# Side-chain edits in a minibinder against Spag6

The target is the Spag6 protein of Suessiales, or possibly one domain of it. The site is mostly helical and mixes nonpolar side chains with glutamates and arginines. This poses a chemical problem: a binder must cover greasy surface while accommodating charges of both signs, which are costly to withdraw from water without a partner. Every structure and effect described here comes from computational prediction, not measurement.

Target sequence: MCGNGSFCYVRQAYLQDFIRRWDLDDSVASQLRALNRAQLSEVMTCNIAQARNPSAMVKSRIRSVLARPSQAEFSAHQQTVEEYLARYNVDEAAQAEMRSAAPEVQLRVMEQELSNCRNPSAVLSSRIREISRGSR

Starting binder, 65 residues: SWSARTRRRRLRLFRKFSPTYAIYMYRAIKASASEEEARRYKEVIREVFEEKGEPEAIEELEEIS

Modelled complex:
Amino acid sequence: MCGNGSFCYVRQAYLQDFIRRWDLDDSVASQLRALNRAQLSEVMTCNIAQARNPSAMVKSRIRSVLARPSQAEFSAHQQTVEEYLARYNVDEAAQAEMRSAAPEVQLRVMEQELSNCRNPSAVLSSRIREISRGSR
Amino acid sequence: SWSARTRRRRLRLFRKFSPTYAIYMYRAIKASASEEEARRYKEVIREVFEEKGEPEAIEELEEIS
């Protein structure tokens, strides 16, 4: 429930403009109205301009945001990242770059071992950049 | 490229996650990866859910397509 009419009005205006701009269907519009401020902000930052079906993309993003994992669930992911970094002795700069990457980027990077790399730090950094750009 | 080695590593990673987190991760991957790559992740996640006996998670996963 909105406790401040001015705050609710501003959010409603931004949301209404977003729905109209991308011609989102009524089902998606209804789902967007049920989101809290943080959830809505995250949904609205997706790259809709590249979507073949904006309503489907937004709906998928809404489901992702609503299924946001708990702290305990995310801790398992974080522990896996730290184990990976420790396993391959990457330098502090590469570790910081890895820790700053989005969780799905981290996962896709971790699928590949750094065994037998002459410079695992450079390889890790290169893969993070490659995957972050969305090219593969 | 897709290989038995890559598949085994994905299984090992997804076995560490709760079903809720695995589905969250699949949605994130699907938003950015190719349709073919997303399908390969879905197959791995389904196999993990079958191993763990998670029929409700499988239903939720199949709804995403």
């Amino acid at each position: 429930m909105c406790g401040n009419g001015s705050f609710c009005y501003v959010r409603q205006a931004y949301l209404q403009d977003f729905i109209r701009r991308w011609d989102l269907d009524d089902s998606v519009a209804s789902q967007l109205r049920a989101l809290n401020r943080a959830q809505l902000s995250e949904v609205m930052t997706c790259n809709i301009a590249q979507a073949r079906n904006p309503s489907a993309m937004v709906k998928s993003r809404i489901r992702s945001v609503l299924a946001r994992p708990s702290q305990a669930e995310f801790s398992a992911h974080q522990q896996t990242v730290e184990e990976y970094l420790a396993r391959y002795n990457v330098d502090e700069a590469a570790q910081a770059e890895m820790r700053s990457a989005a969780p799905e980027v981290q996962l896709r990077v971790m699928e590949q071992e750094l065994s037998n790399c002459r410079n695992p730090s450079a390889v890790l950094s290169s893969r993070i950049r490659e995957i972050s750009r969305g090219s593969r | 490229s897709w290989s038995a080695r890559t598949r085994r590593r994905r299984l090992r990673l997804f076995r560490k996650f709760s079903p809720t987190y695995a589905i969250y991760m699949y949605r994130a991957i699907k938003a950015s990866a190719s349709e073919e790559e997303a399908r390969r992740y879905k197959e791995v996640i389904r196999e993990v859910f079958e191993e763990k006996g998670e029929p409700e998670a499988i239903e939720e996963l199949e709804e995403i397509s």

Each step makes one edit to the current lead, initially the starting binder, and is compared with it. An edit is carried forward only if the design ranks higher.

## 1. p.Ile29Ala

The edit shortens binder Ile29, a helix 2 residue that only grazes target Glu104 and Leu107. Computed binding goes down sharply. Alanine has no steady target contact and the pose shifts, parting binder Phe17, Thr20 and Tyr21 from target His77, Glu73 and Phe74, respectively. Bulk at position 29 probably helps hold the binder in register.

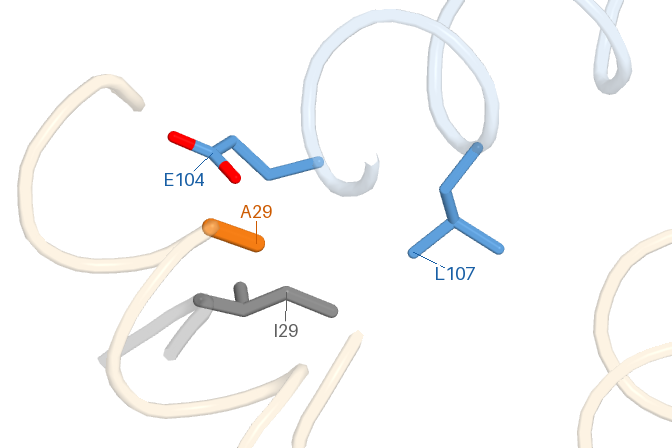
p.Ile29Ala beside target Glu104 and Leu107, with the old side chain gray, the new one orange and target residues blue. These views use one predicted model apiece and draw its polar contacts as dashes; the description keeps to bonds found in a majority of the models.

## 2. p.Tyr41Trp

Binder Tyr41, in helix 3, rests against target Arg108 and Glu111 and hydrogen-bonds to the latter. Its replacement with tryptophan is predicted to be deleterious. The indole reaches target Leu107 but loses the hydrogen bond. Contacts also rearrange elsewhere: binder Leu13 trades target Leu107 for Thr80, and binder Tyr21 leaves target Phe74. The missing hydroxyl, the larger ring or both may be responsible.

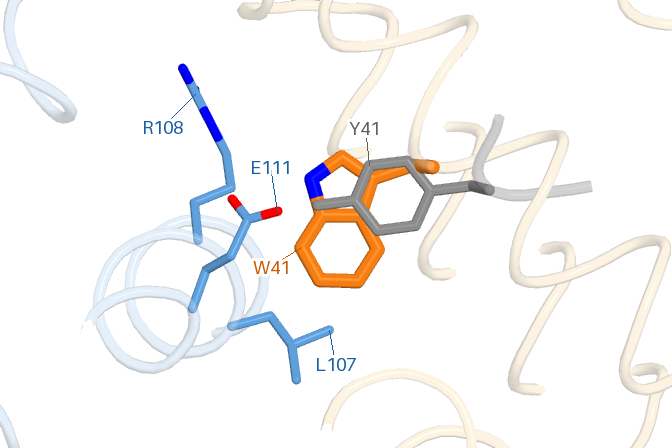
p.Tyr41Trp with target Leu107, Arg108 and Glu111.

## 3. p.Ala28Gln

In helix 2, binder Ala28 lies against target Glu104. With glutamine there, the design ranks about the same. The longer side chain touches the same glutamate without adding a hydrogen bond, which suggests spare room but little to gain.

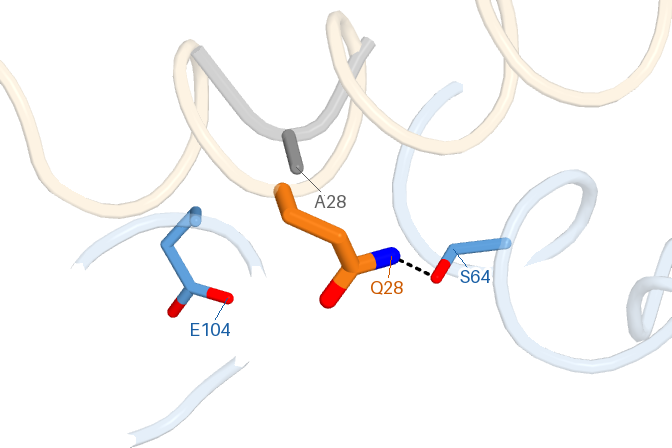
p.Ala28Gln with target Ser64 and Glu104.

## 4. p.Glu63Asp

Binder Glu63 sits in helix 4 and has no steady target contact. Shortening it to aspartate is predicted to be neutral. Aspartate keeps the charge and likewise finds no lasting partner, consistent with a position outside the interface.

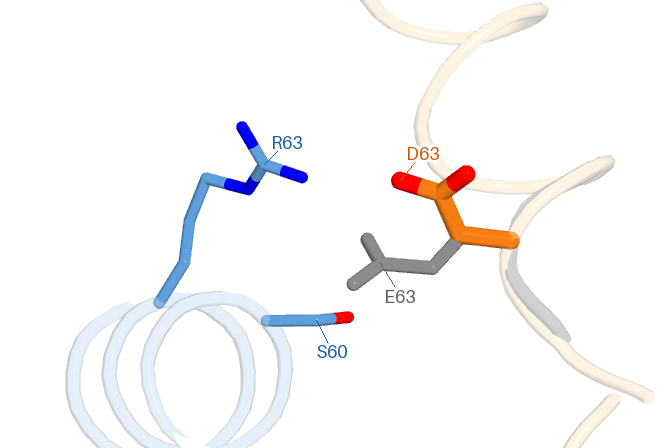
p.Glu63Asp with target Ser60 and Arg63, the old binder superimposed on the new pose.

## 5. p.Glu63Arg

This edit reverses the charge of the same unengaged binder glutamate. Computed binding holds level. Arginine makes no persistent contact with the target either, so charge at this position appears to matter little.

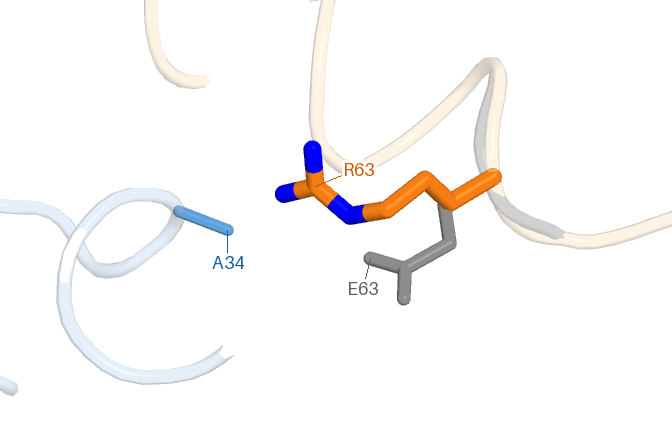
p.Glu63Arg with target Ala34, the old binder overlaid on the new pose.

## 6. p.Glu63His

Histidine now replaces binder Glu63, which has no regular partner on the target. The ranking is essentially unchanged. The imidazole merely brushes target Asn47, presumably too lightly to contribute.

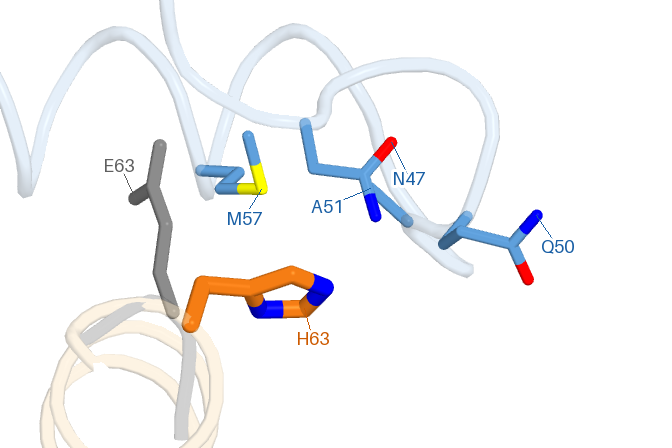
p.Glu63His with target Asn47, Gln50, Ala51 and Met57, the old binder superimposed on the new pose.

## 7. p.Ile29Val

Binder Ile29, in light contact with target Glu104 and Leu107, is trimmed by one carbon. The predicted effect is neutral. Valine keeps these faint contacts, and binder Ser32 now meets target Ser135. Unlike alanine, valine is branched and seems to retain enough bulk to support the pose.

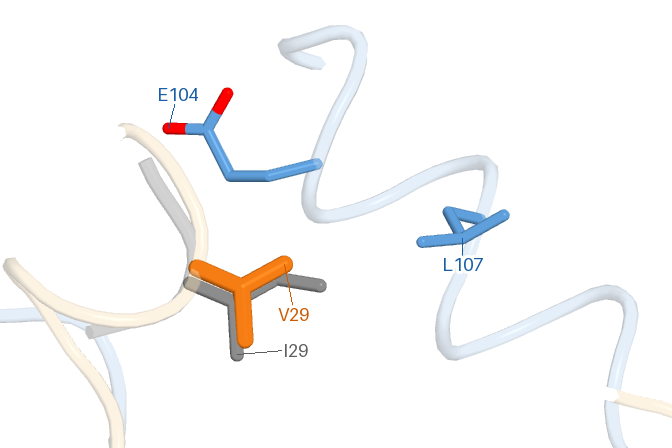
p.Ile29Val with target Glu104 and Leu107.

## 8. p.Lys16Gln

In helix 1, binder Lys16 lies along target Thr80 and forms a salt bridge with target Glu83. Computed binding goes down when glutamine takes its place. The amide hydrogen-bonds to Thr80, but the salt bridge is gone. A neutral hydrogen bond is apparently a poor exchange for the charge pair.

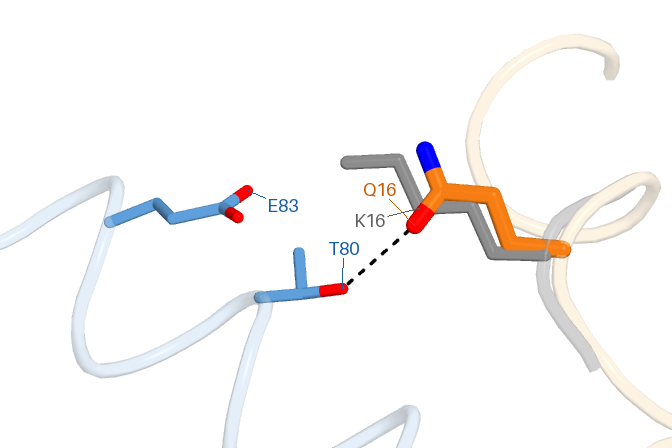
p.Lys16Gln with target Thr80 and Glu83.

## 9. p.Met25Ala

Binder Met25 extends from helix 2 across target Pro103, Glu104 and Leu107. The alanine variant ranks far lower. No reliable binding mode is predicted, so its contacts cannot be assigned. A methyl group probably cannot cover the largely nonpolar surface that the long, flexible methionine fits.

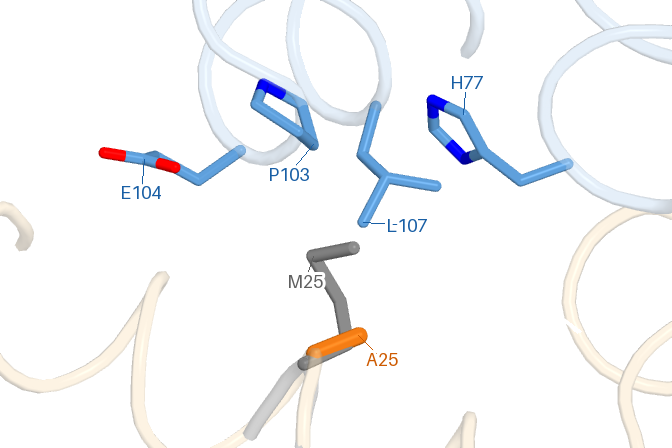
p.Met25Ala with target His77, Pro103, Glu104 and Leu107.

## 10. p.Tyr21Thr

Also in helix 2, binder Tyr21 contacts target Pro69, Phe74 and His77 and hydrogen-bonds to the histidine. Threonine here is predicted to be strongly deleterious. The binder can no longer be placed with confidence. Small and polar, threonine likely offers too little hydrophobic surface to the proline and phenylalanine.

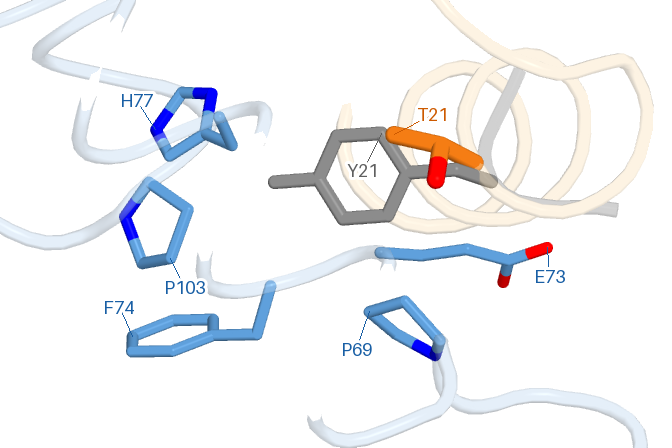
p.Tyr21Thr with target Pro69, Glu73, Phe74, His77 and Pro103.

## 11. p.Ala28Lys

The edit puts a positive charge on binder Ala28, which touches target Glu104. Computed binding stays much as it was. Lysine lies against the glutamate without forming a salt bridge, and binder Thr20 loses contact with target Glu73. Proximity to an opposite charge does not appear sufficient for a gain.

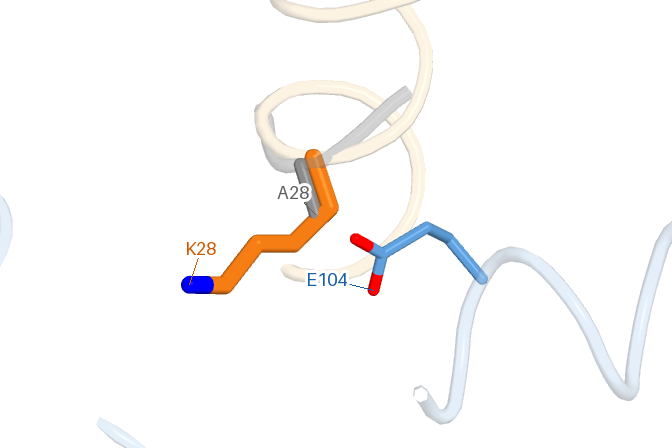
p.Ala28Lys with target Glu104.

## 12. p.Phe14Asp

Binder Phe14, in helix 1, presses its ring against target Leu107. With aspartate in its place, computed binding goes down steeply. The position of the binder becomes uncertain. The likely cause is the exchange of a hydrophobic ring for a carboxylate, which is costly to bury against leucine.

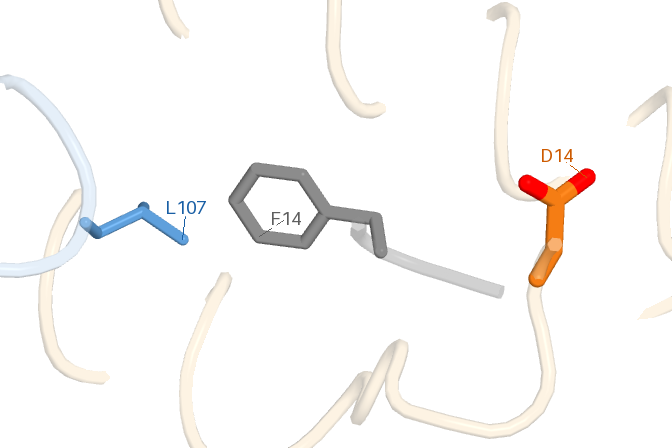
p.Phe14Asp with target Leu107, the variant superimposed on the earlier design's pose.

## 13. p.Phe14Glu

Glutamate, one methylene longer than aspartate, replaces the binder Phe14 ring that meets target Leu107. This design ranks far below the current lead. It too lacks a dependable pose. Extra length does not appear to offset an acid facing a leucine flanked by the target's own glutamates.

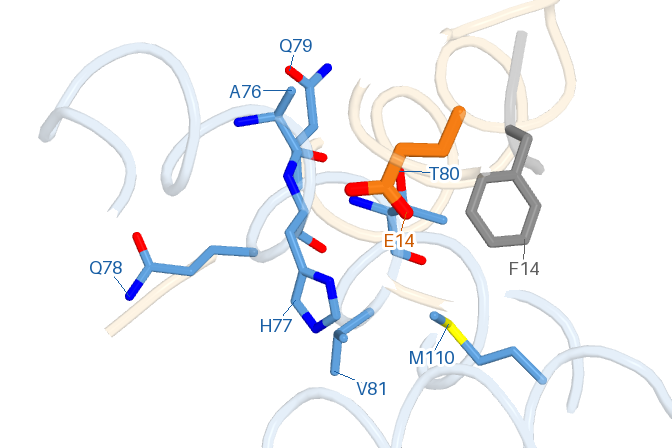
p.Phe14Glu with target residues including His77, Thr80 and Met110, the variant overlaid on the earlier design's pose.

## 14. p.Tyr21Ile

Isoleucine replaces binder Tyr21, whose ring meets target Pro69, Phe74 and His77 and whose hydroxyl can serve as a hydrogen-bond partner. The edit is predicted to be neutral. Isoleucine contacts target Pro69, Glu73 and Phe74 and gives up His77, which binder Met25 now touches. Binder Thr20 also reaches target Pro69. Together with the threonine result, this suggests that nonpolar bulk matters more here than aromaticity or the hydrogen bond to His77.

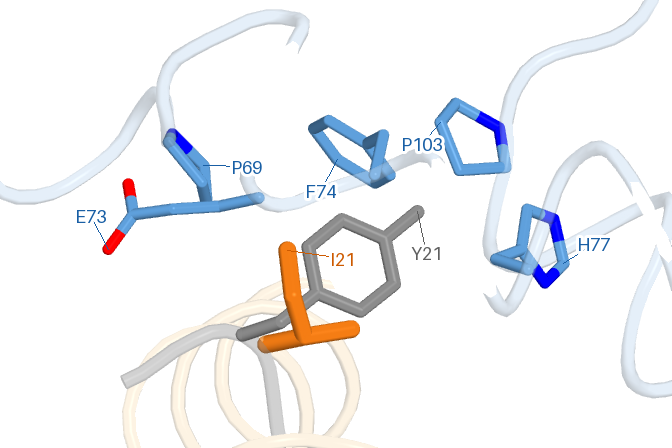
p.Tyr21Ile with target Pro69, Glu73, Phe74, His77 and Pro103.

## 15. p.Phe17Asp

From the loop after helix 1, binder Phe17 contacts target His77 and Leu107. Substituting aspartate is predicted to be severely deleterious. No well-defined complex emerges. As at position 14, a short acid probably cannot stand in for a ring that shields the target leucine from water.

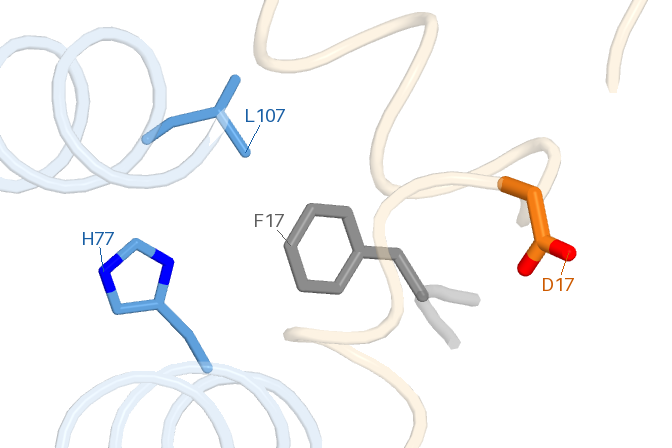
p.Phe17Asp with target His77 and Leu107, the variant superimposed on the earlier design's pose.

## 16. p.Ser18Thr

Binder Ser18, in the same loop, only skims target Glu73. The threonine variant ranks level with the current lead, which is still the starting binder. Threonine both rests against Glu73 and hydrogen-bonds to it. The contacts do not explain the absence of a gain, although hydrogen bonds that compete with water often add little.

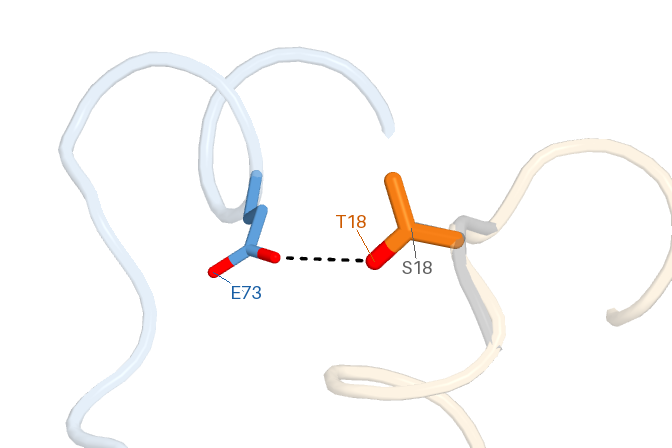
p.Ser18Thr with target Glu73, the old binder overlaid on the new pose.

## 17. p.Ala33Val

In the loop after helix 2, binder Ala33 makes marginal contact with target Arg108. Computed binding goes up with valine, and this design becomes the current lead. Valine sits more fully against the arginine, and binder Glu37 is no longer close to the like-charged target Glu111. Added packing, perhaps on the arginine's aliphatic stem, and reduced repulsion may both contribute.

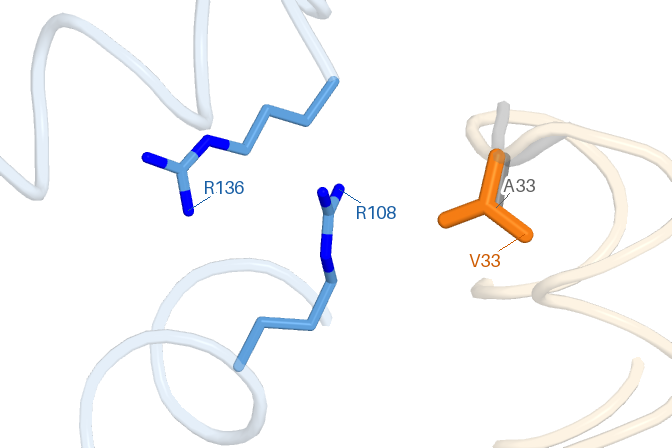
p.Ala33Val with target Arg108 and Arg136, the old binder superimposed on the new pose.

## 18. p.Tyr24Met

In the current lead, which carries Val33, binder Tyr24 of helix 2 lies against target Pro69. Changing it to methionine ranks the design much lower. Methionine still touches Pro69, so the contacts alone do not account for the drop. A flat aromatic face may suit the proline ring better than a flexible chain does.

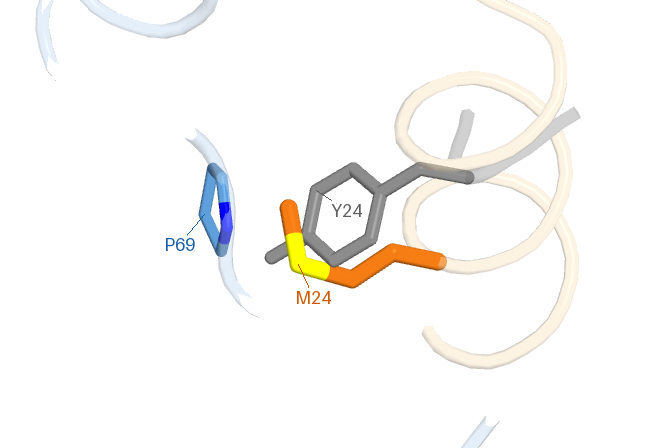
p.Tyr24Met with target Pro69.

## 19. p.Tyr24Trp

Tryptophan replaces binder Tyr24 and its contact with target Pro69, again with Val33 in place. The edit is predicted to be beneficial and is carried forward. The indole keeps Pro69 and extends to target Ala67, Arg68 and Pro103. This broader aromatic coverage probably outweighs a like-charge approach that appears between binder Arg27 and target Arg63.

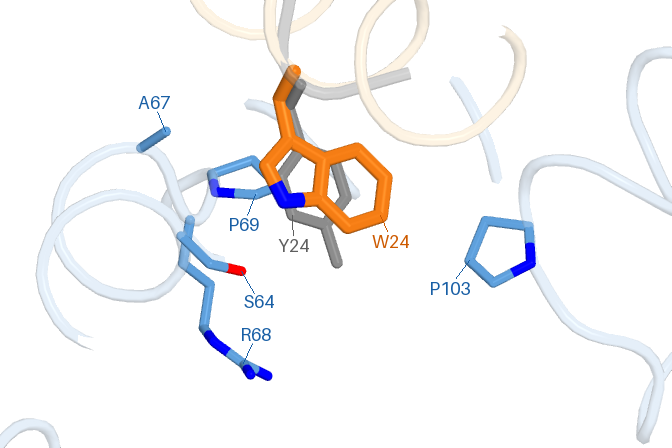
p.Tyr24Trp with target Ser64, Ala67, Arg68, Pro69 and Pro103.

## The final design

The best design overall is p.Tyr24Trp + p.Ala33Val. It ranks far higher than the starting binder, and its interface is predicted with confidence.

Final sequence: SWSARTRRRRLRLFRKFSPTYAIWMYRAIKASVSEEEARRYKEVIREVFEEKGEPEAIEELEEIS

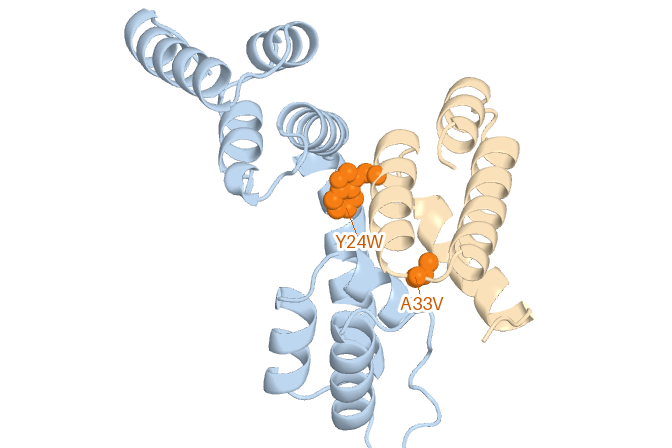
The whole final complex, with the target pale blue, the binder pale orange and the side chains that differ from the start as orange spheres.

## What the target wants from a binder

The predictions favor a hydrophobic center, with binder Phe14, Phe17 and Met25 gathered on target Leu107, joined by the untested Leu13. Binder position 21 calls for nonpolar bulk against target Pro69 and Phe74, from either tyrosine or isoleucine. At binder position 24, a broad aromatic ring is favored, with tryptophan spanning target Pro69 and Pro103. Binder position 29 does well with isoleucine or valine, and position 33 with valine against target Arg108.

Around this center, the predictions favor binder Lys16 paired with target Glu83 and binder Tyr41 hydrogen-bonded to target Glu111. Binder Arg9, Arg10 and Arg12 form further salt bridges with target Glu111 or Glu113, although their contributions are untested. Binder positions 18, 28 and 63 tolerate the edits tried, without predicted benefit.

The predictions disfavor acids at binder positions 14 and 17, alanine at 25 or 29, threonine at 21, methionine at 24, glutamine at 16 and tryptophan at 41. On this site, they reward closer nonpolar packing, provided the existing charge pairing and pose are preserved.